Reshaping a helical minibinder for a Planctomycetota nucleotidyltransferase

The surface this binder covers is a mostly helical patch, where leucine, valine, alanine and phenylalanine side chains lie among charged residues and a histidine. It belongs to a nucleotidyltransferase family protein from Planctomycetota, possibly one domain of a longer chain. All the structures and binding effects here come from computation, and none from measurement.

Target: MTSAQKAYIMLGKESLWHVATRCHELFDSAKIPYSIAGGVAVCLHGYQRNTTDIGLIIQANDSQRVRETLVHAGFEWLPEKVEFHSPDGIAIQFLIAGHLAGKHAEVRIPEPTGELNVEHKEGLNVVRLSRLIEMKIACGTGSLRRTHKDFADVVELIAIRQLDPSFARHLHKSLRKTFKELVRVANDNQS

Starting binder: MSDEEEEELEQEIRRLKRLRKTFIFIAMKMIKSGSDPEEIEEFIRQMMPELRDEIEKMRRRRQ

Backbone model:
Amino acid sequence: MTSAQKAYIMLGKESLWHVATRCHELFDSAKIPYSIAGGVAVCLHGYQRNTTDIGLIIQANDSQRVRETLVHAGFEWLPEKVEFHSPDGIAIQFLIAGHLAGKHAEVRIPEPTGELNVEHKEGLNVVRLSRLIEMKIACGTGSLRRTHKDFADVVELIAIRQLDPSFARHLHKSLRKTFKELVRVANDNQS
Amino acid sequence: MSDEEEEELEQEIRRLKRLRKTFIFIAMKMIKSGSDPEEIEEFIRQMMPELRDEIEKMRRRRQ
């Protein structure tokens, strides 16, 4: 399995990797807990697909410190889009731990702390695979615009990581049926 | 074509098959949930170009 760093270099996405690493350095130095979510997290967990922005989970109480840290480092705040742009133009978006993961969802965005929520991969703090899958199923169920992309990510992660239905034990109870259905979708031999 | 190129093509085909199955799964969910026919038609319209784009990317890599 090719590392996420090597995959981004081969795709011409070196700037995206460098900005993610810069965010890590800034937040680690400031002692601000974070975890990567979204497309970069999908890549860190083994599904190398094209993505254009960086999604980060932070604690609500850290919102002001995060803004100050990024502004001092030269990132530009764009209030109408509710995101930062790096000096290279990479969009950085935030998810707030404890908020609902999707419309009408019972699953909340995980805290960016703790072994049950966070993994360290390739020098970066990334949301744990089970939590990533939970968020994507919750988001896909709640929004038709996101359903195909979020469910496609889960199907590919299942295939690449060779997850079977028993992995559902790690997921919120409300999502287990959908996860098991996506395992069936991921199985090439059931056509 | 090399063994490595053949393996890459096989992986791309498997990914496209999974993507097609994912789109069918979503459409079935929309039908079961009672989504408006216009929403289902819009999803199908979105799905077709995405599959065509993926097939075209695969063809460009081979030529």

The binder has two helices and 63 residues, and its first helix makes most of the contacts. In each round, a script makes several swaps in the parent sequence, meaning the best binder so far.

Round 1. Q: Binder Phe23 and Phe43 both rest against target His148, while Glu39 has no steady partner. True or false: F23S+E39Y+F43L changes predicted binding very little. A: False; it deteriorates. Ser23 hydrogen-bonds to His148 and Leu19 moves against it, while Tyr39 and Leu43 meet target Leu144. These contacts may be poor compensation for losing the aromatic rings around the histidine.

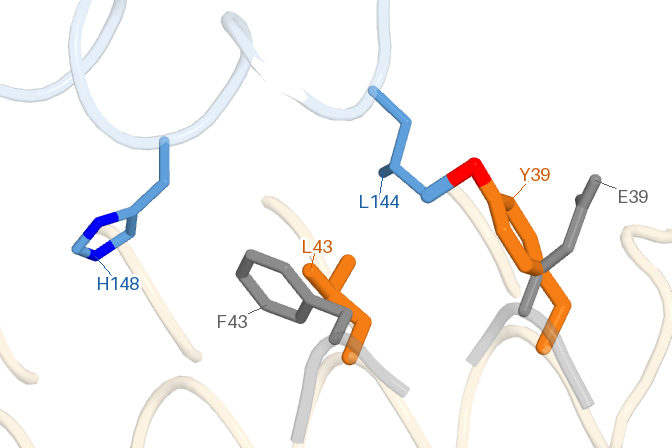
F43L and E39Y near target Leu144 and His148, with old side chains gray, new ones orange and target residues blue. Only one of the repeated predictions is pictured each time, with dashes for its possible hydrogen bonds; the text follows the consensus of the predictions, so the two can differ.

Round 2. Q: Binder Thr22 sits on target Phe151 and Ala152, Leu19 grazes Ala152, Glu50 hydrogen-bonds to His148, and Glu39 is free. Briefly: L19V+T22M+E39L+E50T and predicted binding? A: Impairs it badly. No reliable bound arrangement emerges. Methionine may be too long for the space at 22, though any of the swaps could contribute.

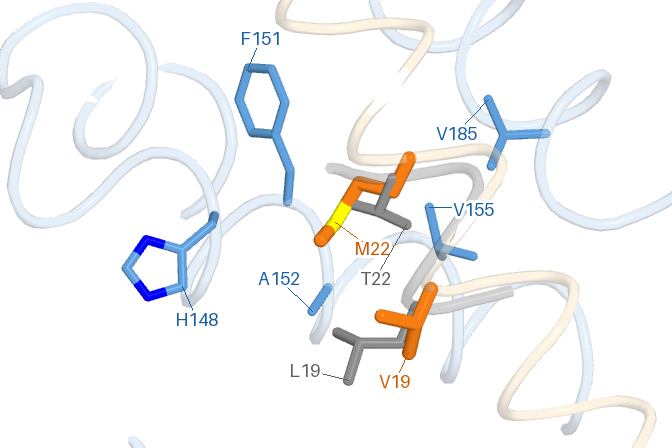
T22M and L19V beside target His148, Phe151 and Ala152.

Round 3. Q: Binder Arg14 and Gln46 have no lasting target contacts, unlike Thr22 on Phe151 and Ala152. Would you expect R14H+T22Q+Q46R to bind more tightly or more loosely than the parent? A: Far more loosely, by prediction, with no trustworthy placement. Suspicion falls on Gln22, which would bring a long polar side chain to a nonpolar spot.

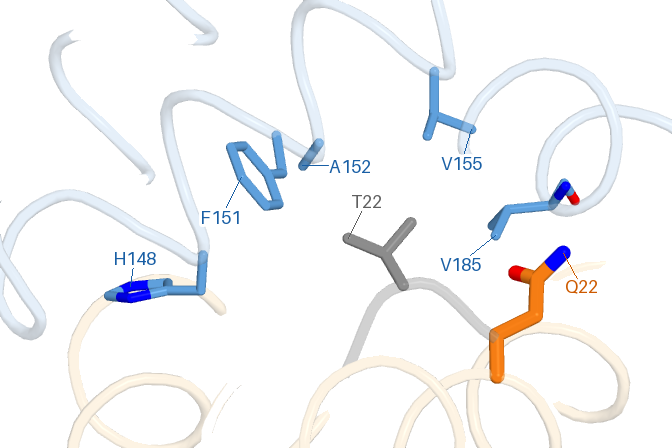
T22Q laid onto the parent's pose, near target Phe151, Ala152 and Val155.

Round 4. Q: Binder Thr22 still touches target Phe151 and Ala152, Glu50 bonds to His148, and Glu39 is unpartnered. Is T22I+E39Y+E50T likely to strengthen binding? A: No, it is predicted to weaken it greatly. Ile22 additionally reaches target Val155, Thr50 keeps the hydrogen bond, and Tyr39 skims Leu144. The second helix gains contacts with Leu144 and Arg145, while binder Phe23 leaves His148. These changes do not readily explain so large a drop.

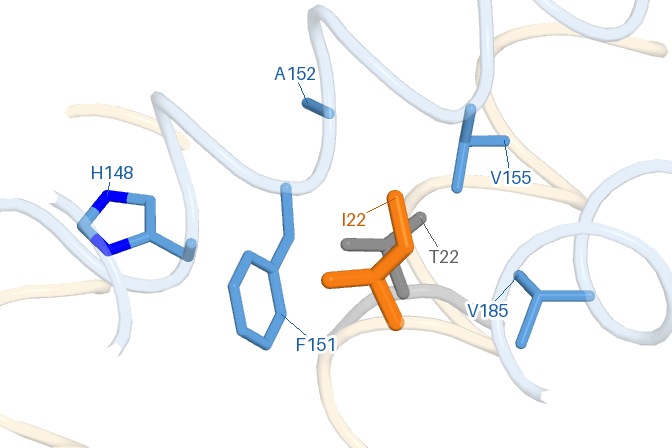
T22I among target Phe151, Ala152 and Val155.

Round 5. Q: Binder Lys21 brushes target Val185, Asp188 and Gln190; Thr22 lies on Phe151 and Ala152, Phe43 on His148, and Met58 makes no steady contact. True or false: K21R+T22V+F43W+M58V hardly alters predicted binding. A: False; it improves, and this becomes the parent sequence. Arg21 hydrogen-bonds to the Val185 backbone and leans on Asp188. Val22 adds Val155, Trp43 bonds to the Leu144 backbone and lies against Arg145, and Val58 stays uninvolved. Valine replaces threonine's hydroxyl with a methyl at nearly the same size, which plausibly suits this greasy spot, but the credit belongs to the set.

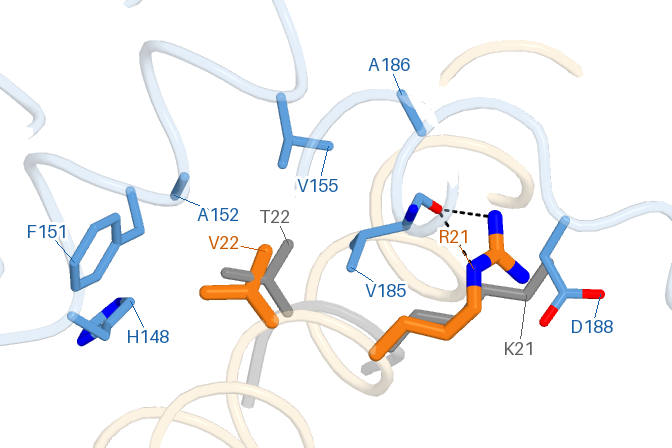
T22V and K21R with target Phe151, Val155, Val185 and Asp188.

Round 6. Q: Binder Phe25 nestles among target Phe151, Glu181, Leu182 and Val185, while Lys17 and Ser35 have no regular partners. Briefly: K17M+F25W+S35A and predicted binding? A: Improves it, so these swaps also join the parent sequence. Trp25 keeps the old neighbours, reaches Thr178 and hydrogen-bonds to Glu181. Met17 remains free, and Ala35, in the loop, just touches Arg145. Binder Ser33 gains a hydrogen bond to Arg145, and Met47 meets His148. Tryptophan's larger ring and NH donor seem well matched to a nonpolar hollow with an acidic rim, although it is not tested alone.

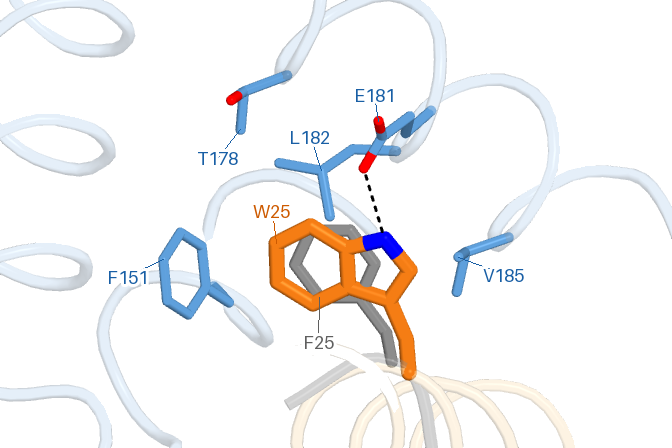
F25W among target Phe151, Thr178, Glu181, Leu182 and Val185.

Round 7. Q: Binder Arg18 lies across target Val155, Ala159 and Ala186 and forms a salt bridge with Glu156. Leu19 skims His148 and Ala152, and Lys29 touches Leu144 and pairs with Glu181. Does R18F+L19Y+K29M bind more tightly or more loosely? A: Much more loosely, in the prediction, and its position is uncertain. Neither Phe18 nor Met29 can form a salt bridge, a likely part of the cost.

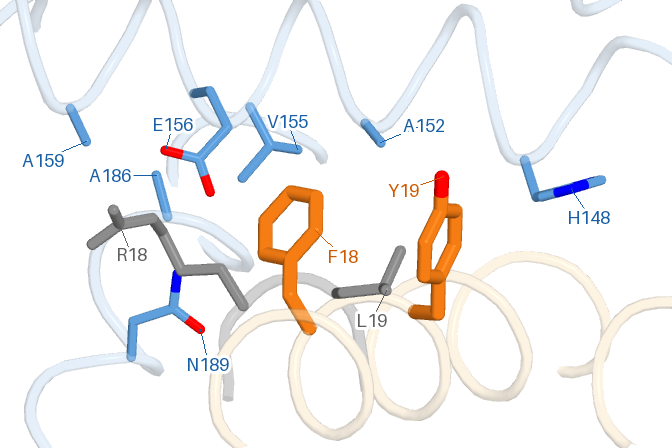
R18F and L19Y near target His148, Ala152, Val155 and Glu156.

Round 8. Q: Binder Arg15 contacts target Tyr47 and Glu156, Arg18 pairs with Glu156, and Arg21 holds the Val185 backbone. Is R15H+R18Y+R21Q likely to strengthen binding? A: No, the prediction is far weaker, with no dependable docking. Removing these arginines probably deprives target Glu156 and Asp188 of nearby positive charge.

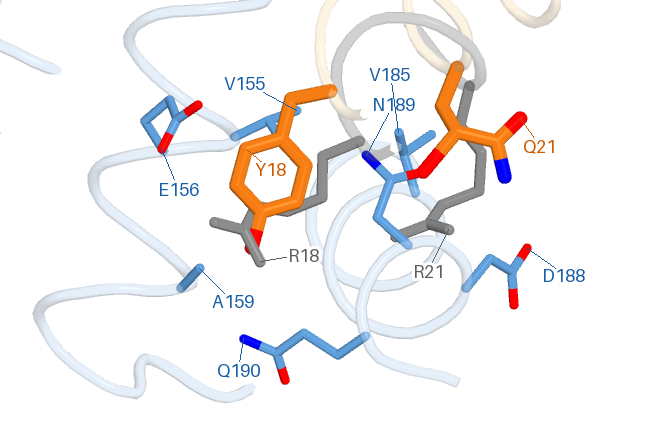
R18Y and R21Q near target Glu156, Val185 and Asp188.

Round 9. Q: Binder Met30 touches target Leu144 and Arg145, Ser33 hydrogen-bonds to Arg145, and Glu50 now simply rests on His148. True or false: M30Y+S33V+E50Y makes little difference to predicted binding. A: True, and the parent stays. Tyr30 keeps Leu144, Val33 loses its bond, and Tyr50 spans His148 and Lys149. Among other shifts, binder Glu39 loses the salt bridge it makes with Arg145 in the parent, while Trp43 gains a hydrogen bond to His148. Either gains offset losses or these edge contacts matter little.

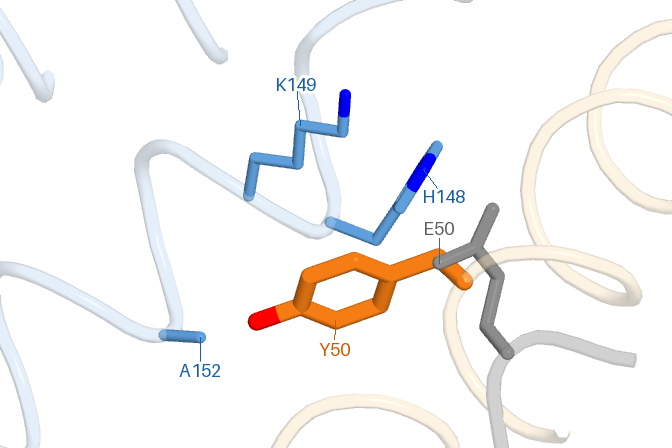
E50Y beside target His148, Lys149 and Ala152.

Round 10. Q: Binder Leu19 lightly touches target His148 and Ala152, Arg20 is free, and Ser33 and Glu39 both engage Arg145. Briefly: L19F+R20K+S33N+E39S and predicted binding? A: Impairs it. Phe19 presses on His148 and Ala152, with a backbone hydrogen bond to His148, but Lys20, Asn33 and Ser39 have no steady partners. Binder Ile26 and Lys29 leave Leu144, and Met30 leaves Arg145. Round 9 tolerates similar losses, so the contacts alone do not settle the cause.

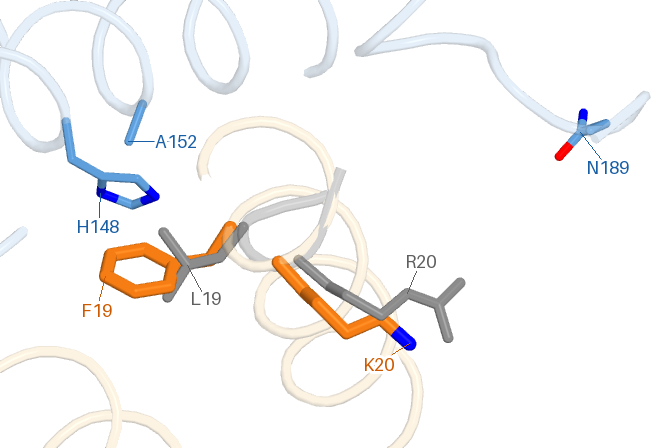
L19F and R20K with target His148, Ala152 and Asn189.

Round 11. Q: Binder Met17 is free, Leu19 grazes target His148 and Ala152, Ala35 grazes Arg145, and Glu50 lies on His148. Would you expect M17Q+L19I+A35G+E50Q to bind more tightly or more loosely? A: More loosely, as modelled. Ile19 only skims Ala152, and the other new residues make no lasting contact. Binder Lys29 parts from Leu144 and Ser33 from Arg145. Thinner cover over His148 or a floppier glycine loop could be responsible.

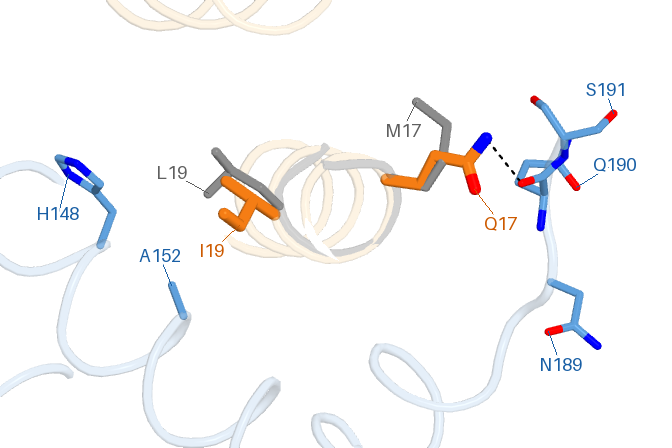
L19I and M17Q with target His148, Ala152 and Asn189.

Round 12. Q: Binder Arg15 and Arg18 both meet target Glu156, whereas Met17 and Arg20 have no steady contacts. Is R15K+M17T+R18S+R20E likely to strengthen binding? A: No, predicted binding falls sharply, and no convincing complex forms. Serine offers neither arginine's charge nor its reach over Val155 and Ala159, and lysine at 15 evidently does not rescue the set.

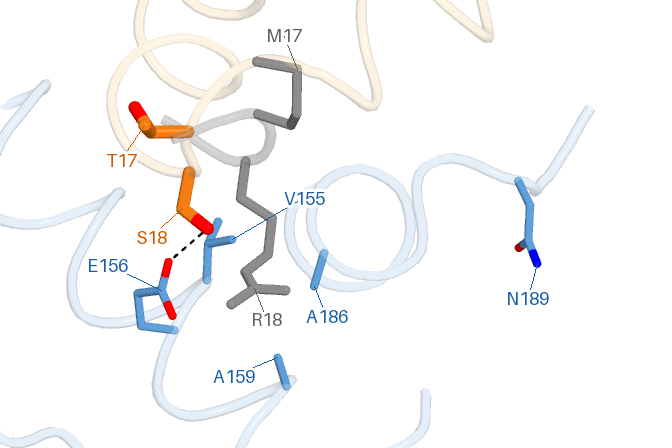
R18S and M17T near target Val155, Glu156 and Ala159.

Round 13. Q: Binder Arg21 holds target Val185 and Asp188, Ile26 sits among Leu144, His148 and Phe151, Gln46 brushes Arg145 and Arg146, and Met47 touches His148. True or false: R21Q+I26S+Q46W+M47Y changes predicted binding very little. A: False; it deteriorates greatly. Gln21 loses the backbone hydrogen bond, and Ser26 scarcely reaches Phe151. Trp46 lies on Arg145, Tyr47 of the binder stays on His148, and Glu50 pairs with Lys149. Such gains on the second helix apparently cannot repay a loosened grip by the first.

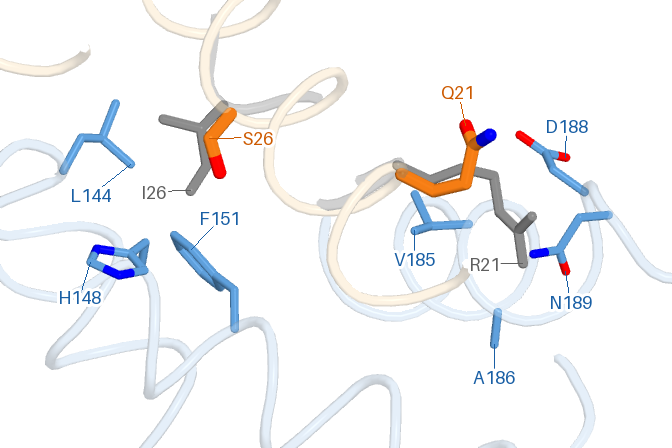
R21Q and I26S with target Leu144, His148, Phe151, Val185 and Asp188.

Round 14. Q: Binder Arg18 pairs with target Glu156, Ile26 contacts Leu144, His148 and Phe151, and Gln46 skims Arg145 and Arg146. Briefly: R18H+I26R+Q46S and predicted binding? A: Impairs it severely, leaving the binder without a clear placement. Histidine is shorter than arginine and mostly neutral, while Arg26 would push a charge into largely nonpolar surroundings. Either could be costly.

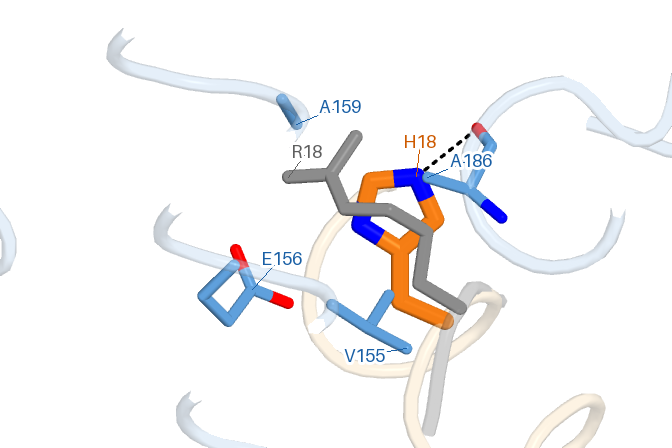
R18H near target Val155, Glu156, Ala159 and Ala186.

Round 15. Q: Binder Arg21 bonds to target Val185, Phe23 covers His148, Met30 touches Leu144 and Arg145, and Ser33 bonds to Arg145. Does R21H+F23N+M30D+S33D bind more tightly or more loosely? A: The prediction is far looser, with no reliable pose. Aspartates might seem good company for Arg145, but this set probably sacrifices too much nonpolar contact, along with Arg21's reach.

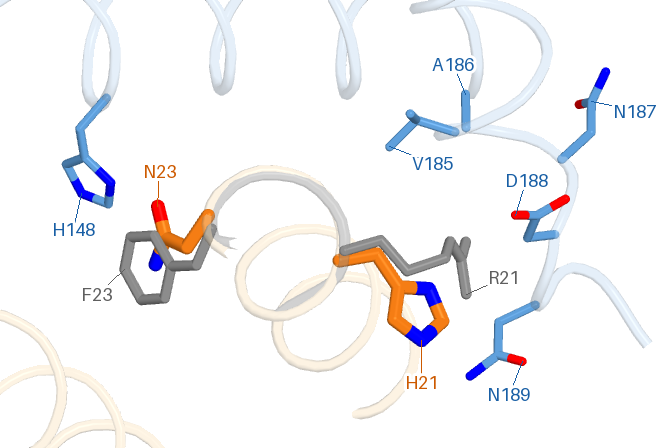
R21H and F23N with target His148, Val185 and Asp188.

Round 16. Q: Binder Arg18 and Glu39 form salt bridges with target Glu156 and Arg145 respectively, and Met30 lies on Leu144 and Arg145. Is R18W+M30Q+E39Y likely to strengthen binding? A: No, it is predicted to be much weaker, and the bound geometry is unresolved. Round 9 copes without the Glu39 bridge, which points more toward the lost charge at 18 or the polar residue at 30.

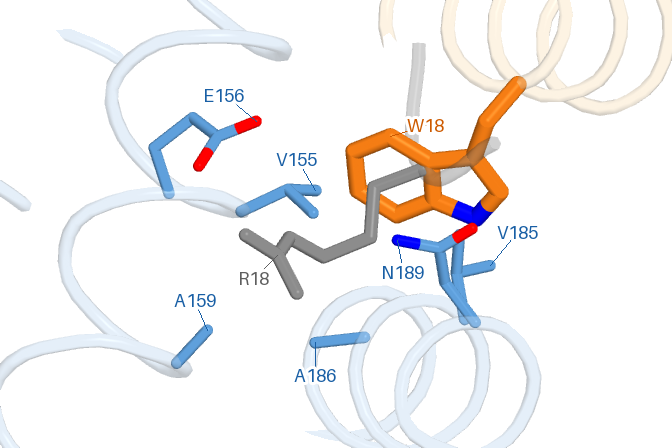
R18W near target Val155, Glu156, Ala159 and Ala186.

Round 17. Q: Binder Arg15 touches target Tyr47 and Glu156, Arg18 pairs with Glu156, and Val22 fits against Phe151, Ala152 and Val155. True or false: R15L+R18M+V22F leaves predicted binding nearly unchanged. A: False; it deteriorates steeply, with no credible docked structure. Methionine mimics arginine's stalk without its charge, and phenylalanine likely crowds position 22.

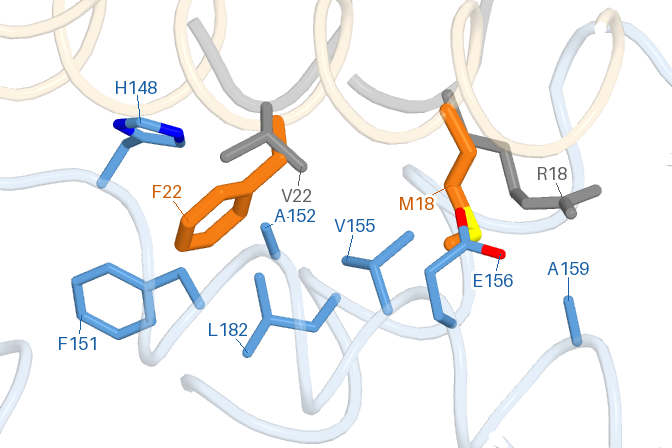
V22F and R18M laid onto the parent's pose, near target Phe151, Ala152, Val155 and Glu156.

The best design overall comes from round 6 and carries K17M+K21R+T22V+F25W+S35A+F43W+M58V. It is predicted to bind better than the start, with a confidently modelled interface.

Final binder: MSDEEEEELEQEIRRLMRLRRVFIWIAMKMIKSGADPEEIEEWIRQMMPELRDEIEKVRRRRQ

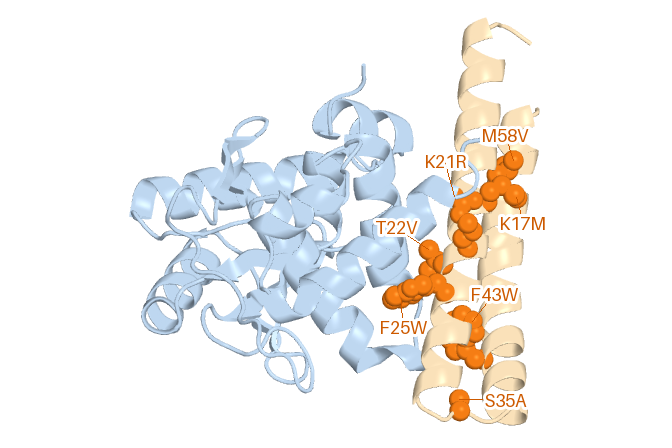
The final complex, with the target pale blue, the binder pale orange and side chains that differ from the start as orange spheres.

So what does this target want? The predictions favor a first helix with a nonpolar centre: small, branched Val22 against target Phe151, Ala152 and Val155, Trp25 beside Leu182 and Glu181, Ile26 against Leu144 and Phe151, and Phe23 over His148. Around that centre they favor long positive side chains: Arg15 and Arg18 at Glu156, Arg21 at Val185 and Asp188, and Lys29 at Glu181. Binder Met30 and Trp43 cover the Leu144 and Arg145 end, and positions 30, 33 and 50 accept at least one combined change.

The predictions argue most consistently against replacing Arg18, since every variant without it loses its reliable pose. They also disfavor anything larger than valine at 22, and polar residues at 23 or 26. Because the swaps always come in groups, these preferences are inferred from patterns across rounds, and real binding remains untested.